Scientist: The target is a cupin domain-containing protein from Halobacterium, possibly just one domain of it: MTASETASHVVRRASDVEYETVDAADGMRKGVLLDDSDGAPNFAMRRFVLESGASVPEHTNEVEHEQYVLAGEYTVGIEGETYEVSAGDSLLVPAGAVHWYENDGDEEGAFICVVPNGDDSIELVE

The starting antibody Fv is: VH: QVQLVESGGGVVQPGRSLRLSCAASGFIFRHYKMHWVRQAPGKGLEWVALIQMHGHKQYYSDSVKGRFTISRDNSKNTLYLQLKSLRPDDTAVYYCVGQGIRLDGEKEEHWGQGTLVTVSS VL: DIQMTQSPSSLSASIGDRVTITCRASRHIRDRLNWYQHKPGRAPKLLIYEASILQAGVPSRFSGSGSGTDFTFTISSLQPEDFATYYCQQYYGFIHAFGGGTKVDIK

A model of the two together, with the target as the first chain:
């Protein structure tokens, strides 16, 4: 008895996503939704959660981040400008841009983040 | 060498005001949430106020809300507490406290040695 | 504001004893709880954050557990340098609060 598999596609259920704490942040969690381990060769899709009171200090990344806000209202600083964002907003954080996050609301924030595959390490700004 | 140095404490009459300062050095001040914590003589620790890294949000305990104002100047690496309408039960040692996170996810926390505020007639 | 009830207010113990201190929060605070050691003439020292995570450089005889409303701090084998006052602190959301403290004295 042989079952046929469609090896090139993936549907990941929300309940199957594993979340981990983001080390350079206070109160941020990251769930990898799809990436190269799933057969996606170009970019990774992640979902981030900003807990109430969460903060991420000024930092940079070597790759650009494209973001879509799913939930909550929170503050983003990008290259010295400050923005209040809410569900439905989109953001582009260019590679090397200095940015930070603060969730000063009572509700969780959440956003989708799409990055190129490769080095997405956080560098704190001195 | 990390330092938080409080100043501005002293003896004042009830109803008067004081301004406390906390000079920070040896760490990147703007990466830290800042707090004031006080300890009245013979009593335990009491949290007073919090200010976010970039100064746009402040939070207060009920005991000081409306009377105290926390602020920061990141260009001067300095935290402030303006104490107004002082009461005898505000008598305490006031500590400056900084909380941050290292790149590896470990918490860092720095405390000053405190400055004494005495409110008495 | 969330109140923290810390017990006991004081205790006497001998070197080598296991010491247990508890805190109860008036509302669910998840794991947003710190434990501090405070010795006279010194600033308080953070020992444990997020209820159970040991701060770097803190000896492994210190531990914490719990979540929600009930939290426990333990010293597995009391040492001479551990005689101090200990405080829990909740930091759920933006309004913080300390427990009343526990003075650990030599028996």
């Amino acid at each position: 008895m042989t079952a046929s598999e469609t090896a090139s596609h993936v549907v990941r259920r929300a309940s199957d996503v594993e979340y981990e704490t983001v080390d350079a942040a206070d109160g941020m969690r990251k769930g990898v939704l799809l990436d190269d381990s799933d057969g996606a060769p170009n970019f990774a899709m992640r979902r981030f959660v900003l807990e109430s009171g969460a903060s991420v200090p000024e930092h940079t990344n070597e790759v650009e981040h494209e973001q879509y806000v799913l939930a909550g209202e929170y503050t983003v600083g990008i290259e010295g400008e400050t923005y209040e964002v809410s569900a439905g907003d989109s953001l582009l954080v260019p590679a090397g841009a200095v940015h930070w996050y603060e969730n000063d609301g009572d509700e969780e924030g959440a956003f989708i983040c799409v990055v190129p595959n490769g080095d997405d390490s956080i560098e704190l700004v001195e | 060498q990390v330092q938080l140095v409080e100043s501005g404490g002293g003896v004042v009459q009830p109803g008067r005001s004081l301004r406390l300062s906390c000079a920070a050095s040896g760490f990147i001040f703007r990466h830290y949430k800042m707090h004031w914590v006080r300890q009245a003589p013979g009593k335990g620790l009491e949290w007073v106020a919090l200010i976010q890294m970039h100064g746009h949000k402040q939070y207060y305990s009920d005991s000081v809300k409306g009377r105290f104002t926390i602020s920061r100047d990141n260009s001067k690496n300095t935290l402030y507490l303006q104490l107004k309408s002082l009461r005898p039960d505000d008598t305490a040692v006031y500590y400056c406290v900084g909380q941050g996170i290292r790149l590896d996810g470990e918490k860092e926390e720095h405390w000053g040695q405190g400055t004494l505020v005495t409110v008495s007639s | 504001d969330i109140q923290m009830t810390q017990s006991p207010s004081s205790l006497s113990a001998s070197i080598g004893d296991r010491v247990t201190i508890t805190c109860r929060a008036s509302r669910h605070i998840r794991d947003r709880l710190n434990w501090y050691q405070h010795k006279p003439g010194r600033a308080p020292k953070l020992l444990i954050y997020e209820a159970s995570i040991l701060q770097a450089g803190v000896p492994s005889r210190f531990s914490g557990s719990g979540s929600g409303t009930d939290f426990t701090f333990t010293i597995s084998s009391l040492q001479p340098e551990d005689f101090a006052t200990y405080y829990c602190q909740q930091y759920y959301g933006f309004i913080h609060a300390f427990g009343g403290g526990t003075k650990v004295d030599i028996k």

How does it sit?

Colleague: Mostly on acidic loops and strands. Binder residues carry H: or L:, numbered sequentially along each chain; target residues have no prefix. H:R30 forms a salt bridge with E58, H:K33 and H:K107 with D26, and L:R30 and L:R32 with E51. CDR-H2 lies against W100, E102 and D104, while CDR-H3 touches A24 and L124. These structures and all binding outcomes are predictions, with no measurements behind them.

Scientist: The first trial is H:H31->I, in CDR-H1. What happens?

Colleague: Predicted binding is far weaker. Histidine rests against P57 and V125 and hydrogen-bonds to the V125 backbone. Isoleucine is branched and has no polar side-chain atoms, which may explain why no reliable pose emerges. The starting design remains the template, our best so far.

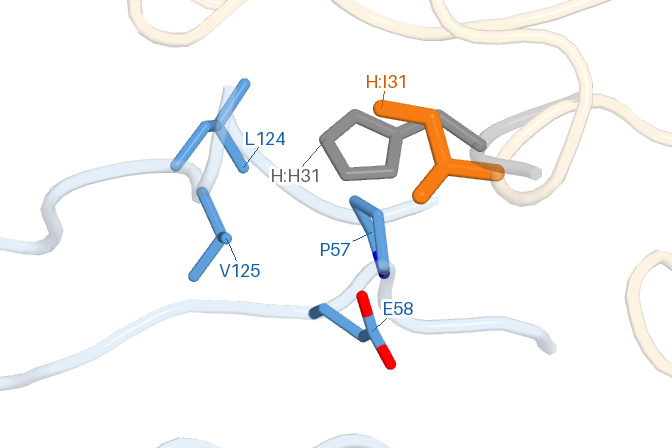
H:H31->I near target P57, E58, L124 and V125, with the old side chain gray, the new one orange and target residues blue. These views use one predicted model apiece and draw its polar contacts as dashes; the description keeps to bonds found in a majority of the models.

Scientist: How about H:H56->R in CDR-H2 with H:I101->V in CDR-H3?

Colleague: The pair is predicted to be helpful and joins the template. Arginine trades histidine's contacts with W100, E102 and D104 for a salt bridge to E84. Valine keeps A24 and meets P57 and L124 instead of A25 and D26, plausibly better company for a hydrophobic group. Either mutation could be responsible.

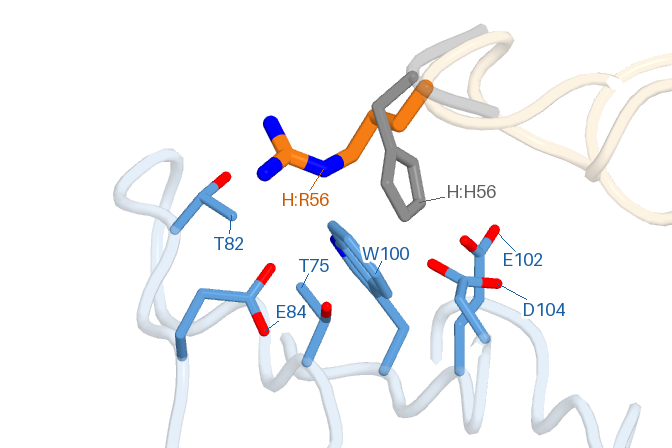
H:H56->R with target E84, W100, E102 and D104.

Scientist: Staying in CDR-H3, what do H:L103->Q and H:G105->T do?

Colleague: They greatly weaken predicted binding and are dropped. Leucine lies against L124 and E126, while glycine only grazes D23, A24 and L124. Lost hydrophobic packing or a less flexible loop could be the cause, but the variant has no dependable pose to inspect.

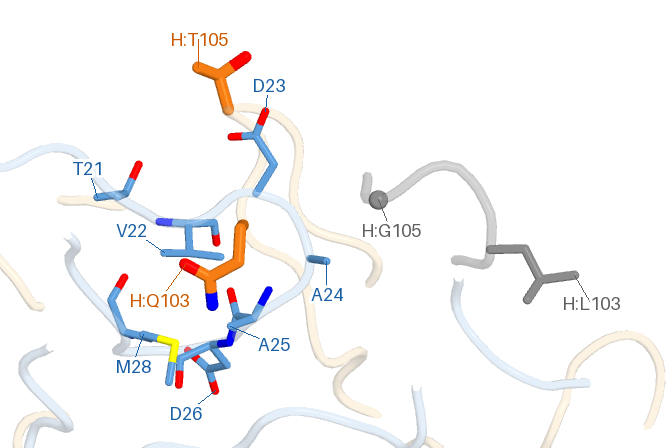
H:L103->Q and H:G105->T, laid onto the template's pose, near target D23, A24 and A25.

Scientist: And H:Y59->S, in CDR-H2?

Colleague: Predicted binding is stronger, so serine stays. Tyrosine's hydrogen bond to the D104 backbone disappears, serine makes no lasting contact, and L:F94 loses its packing against G105. The contacts don't explain the gain.

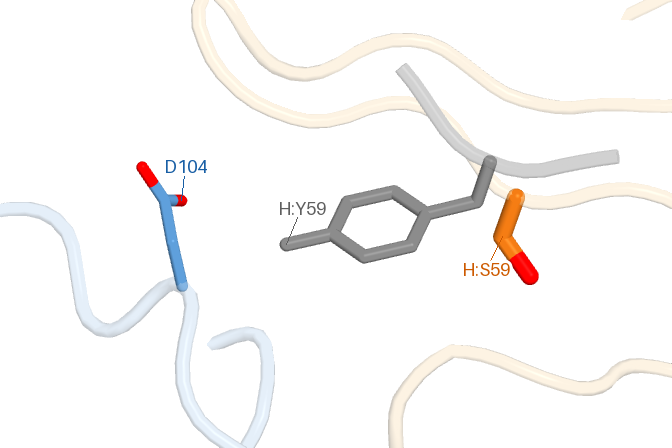
H:Y59->S beside target D104.

Scientist: What about H:M53->L and H:K57->R, with L:Y91->T in CDR-L3?

Colleague: Together they are predicted to be helpful, and all enter the template. Leucine keeps S55 and P57 but loses a backbone hydrogen bond to E102. Where lysine simply lay against D104, arginine adds a hydrogen bond to its backbone and a salt bridge with D106, which suits this acidic loop. Neither residue at L:91 holds the target. H:H54 also gains a hydrogen bond to E102, and H:L103 reaches V125. No single mutation can take the credit.

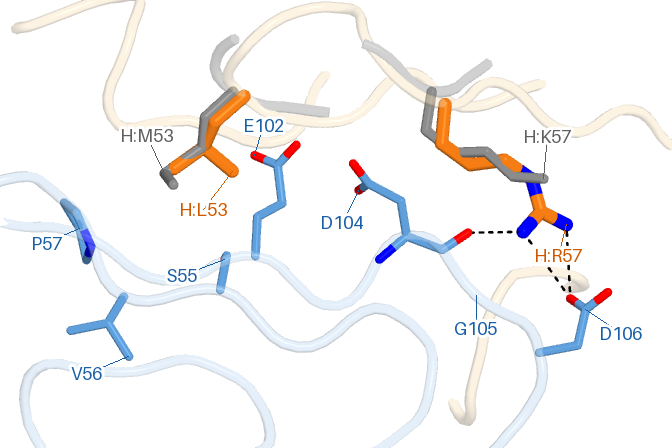
H:M53->L and H:K57->R with target S55, P57, E102, D104 and D106.

Scientist: Suppose we take H:R56->Q with L:R30->K and L:R32->K in CDR-L1?

Colleague: That combination is predicted to be harmful, so the template stands. Glutamine gives up T82 and E84. L:K30 loses the E51 salt bridge, although it escapes the like-charged R29, and L:K32 keeps E51 but loses D26. The recent H:H54 and H:L103 contacts go too. Fewer charge pairs may contribute.

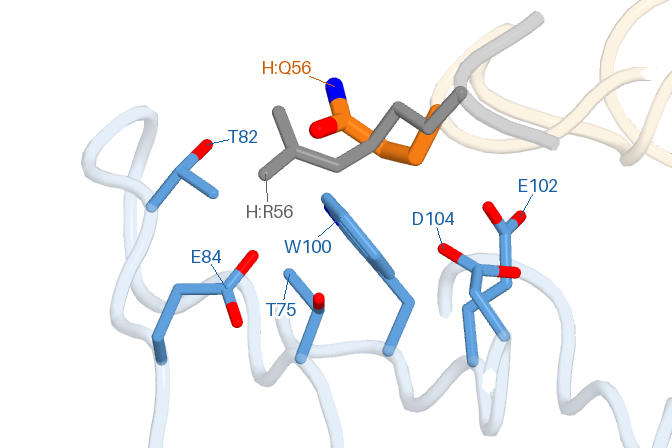
H:R56->Q with target T82, E84, W100 and E102.

Scientist: Does the same swap, H:R30->K, matter alongside L:E50->Q in CDR-L2?

Colleague: The pair is predicted to be harmless but no better, and isn't kept. Lysine preserves the E58 salt bridge and the hydrogen bond to the E126 backbone, so either positive side chain seems to serve. L:50 only brushes T21, before and after.

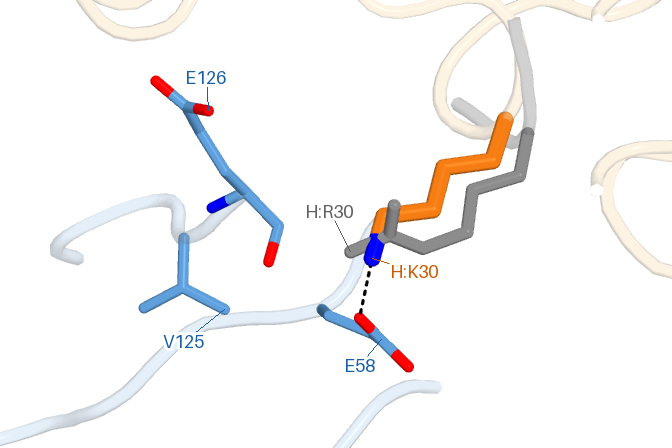
H:R30->K with target E58, V125 and E126.

Scientist: And H:R30->K with L:R30->S and L:G93->F?

Colleague: Here predicted binding is weaker, and the template is unchanged. H:K30 holds the same partners, so suspicion falls on the light chain. Serine loses E51, and phenylalanine finds no steady partner where glycine grazed S52. H:H54 again loses its bond to E102, and H:L103 leaves V125.

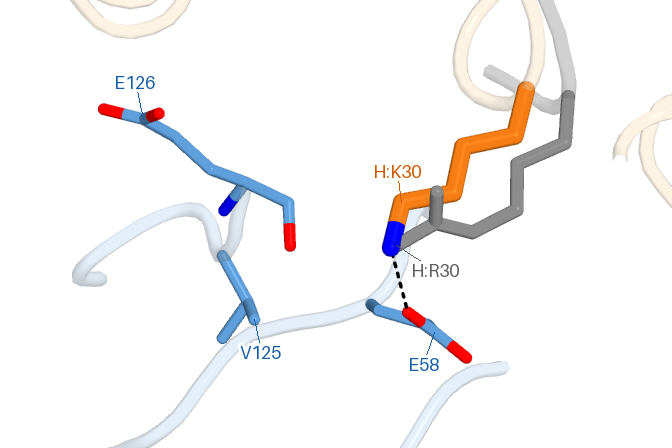
H:R30->K beside target E58, V125 and E126.

Scientist: Within CDR-L3, what comes of L:Y92->I and L:G93->L?

Colleague: Weaker predicted binding, so neither is kept. Isoleucine loses tyrosine's packing against E51, leucine only skims S52 and D106, and the H:H54 bond to E102 goes. Both trials replacing L:G93 fare worse, perhaps because the loop needs glycine's flexibility, though neither isolates it.

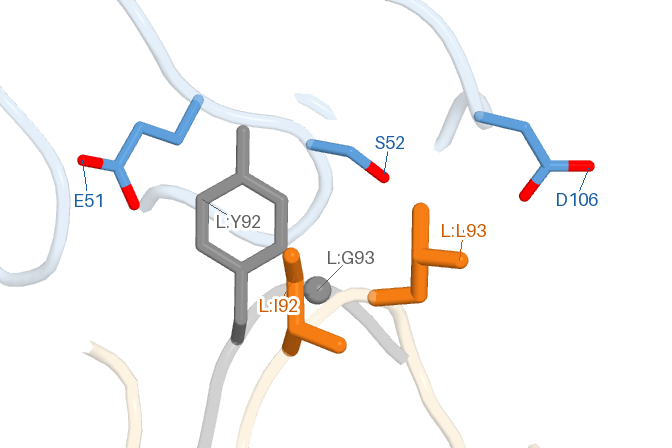
L:Y92->I and L:G93->L with target E51, S52 and D106.

Scientist: What if H:R56->Y comes with H:V101->R and H:L103->K?

Colleague: The set is predicted to be harmful and is left behind. Tyrosine exchanges T82 and E84 for W100. H:R101 makes only glancing contacts where valine packed against A24 and L124. H:K103 keeps L124 and pairs with E123, but loses V125 and E126, while H:K107 loses its hydrogen bond to the A25 backbone. Even on an acidic target, this patch may prefer hydrophobic partners.

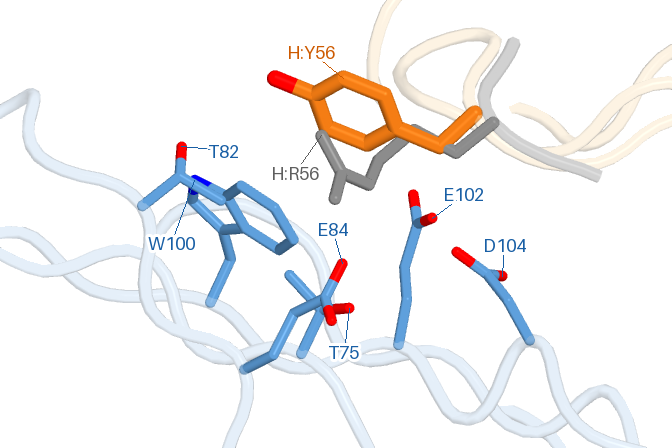
H:R56->Y with target T82, E84 and W100.

Scientist: How do H:R30->G, H:R56->N and H:R57->D fare?

Colleague: Predicted binding is much weaker, and we keep the template. The salt bridges to E58, E84 and D106 vanish. Glycine and asparagine make no steady contact, and aspartate puts negative charge beside D104. Lost attraction and added repulsion probably combine.

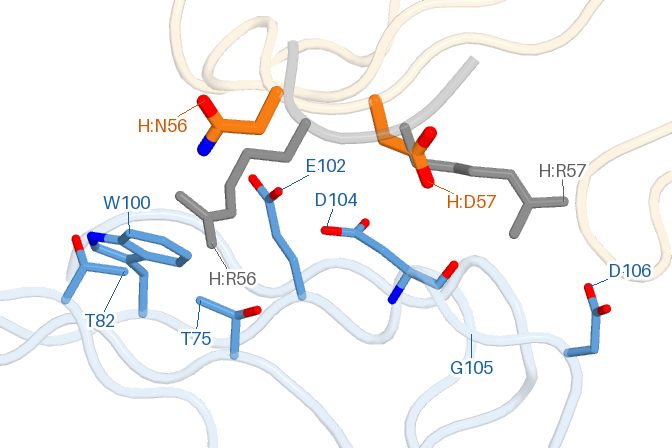
H:R56->N and H:R57->D with target T82, D104 and D106.

Scientist: What about H:R56->H, H:K107->P and L:R30->D?

Colleague: They weaken predicted binding and aren't adopted. Histidine loses E84, proline loses the hydrogen bond to A25, and aspartate faces the like-charged E51. H:H54 gains a hydrogen bond to E58, but H:L103 and L:R32 lose some packing. Proline might also distort CDR-H3.

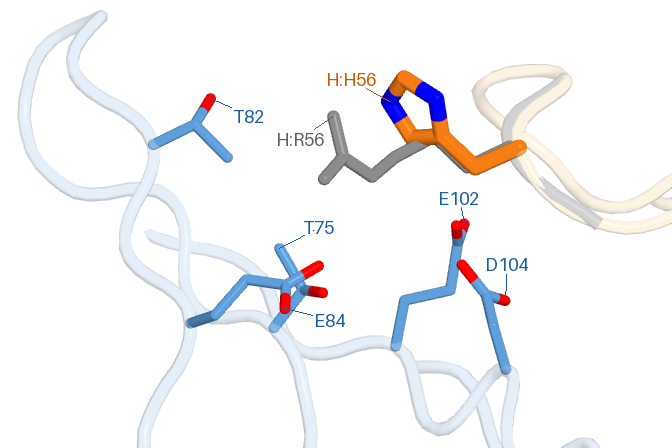
H:R56->H with target E84, E102 and D104.

Scientist: And H:R56->L on its own?

Colleague: It is predicted to be harmless, with no gain, so arginine stays. Leucine loses T82 and E84 and only brushes T75, W100, E102 and D104, while H:H54 gains the bond to E58. The E84 salt bridge therefore looks dispensable, and losing it may not explain the earlier setbacks.

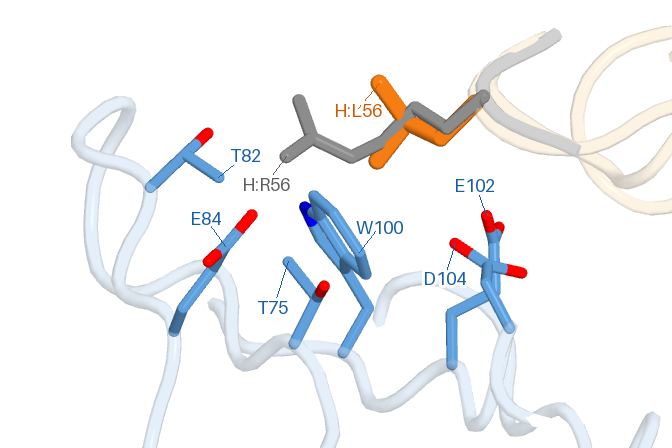
H:R56->L with target T75, E84, W100 and E102.

Scientist: What do H:Q52->S, H:V101->F and L:R30->D give?

Colleague: Predicted binding is about the same, so the template holds. Serine hydrogen-bonds to E102 in place of glutamine's bonds to G53 and D104. Phenylalanine covers A24, A25 and D26 but leaves L124, and H:K107 loses A25. Aspartate again faces E51, so that repulsion is either tolerable or offset here.

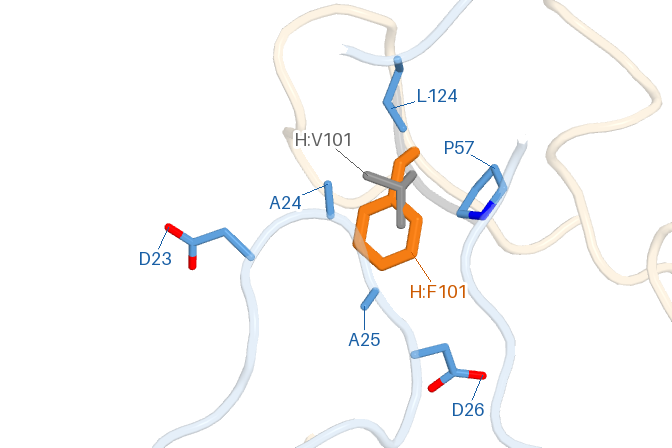
H:V101->F with target A24, A25, D26 and L124.

Scientist: Which design is best overall?

Colleague: The template carrying H:M53->L, H:H56->R, H:K57->R, H:Y59->S, H:I101->V and L:Y91->T. It has a confidently modelled interface and far stronger predicted binding than the start: VH: QVQLVESGGGVVQPGRSLRLSCAASGFIFRHYKMHWVRQAPGKGLEWVALIQLHGRRQSYSDSVKGRFTISRDNSKNTLYLQLKSLRPDDTAVYYCVGQGVRLDGEKEEHWGQGTLVTVSS VL: DIQMTQSPSSLSASIGDRVTITCRASRHIRDRLNWYQHKPGRAPKLLIYEASILQAGVPSRFSGSGSGTDFTFTISSLQPEDFATYYCQQTYGFIHAFGGGTKVDIK

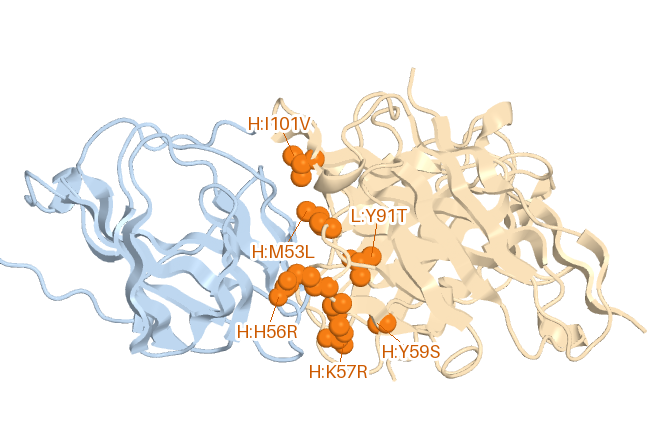
The final complex, with the target pale blue, the binder pale orange and the changed side chains as orange spheres.

Scientist: So what does this target want?

Colleague: The predictions favor positive side chains facing its acids: arginine or lysine at H:30 for E58, arginine at H:57 for D104 and D106, and H:K33 and L:R32 around D26 and E51. They favor hydrophobic residues at H:53, H:101 and H:103 against P57, A24 and L124. Much of this rests on combined mutations or unchanged contacts. Single mutations support histidine over isoleucine at H:31, serine over tyrosine at H:59, and some freedom at H:56. Be wary of negative charge at H:57, polar or charged replacements for H:L103, proline at H:107 and bulk at L:93.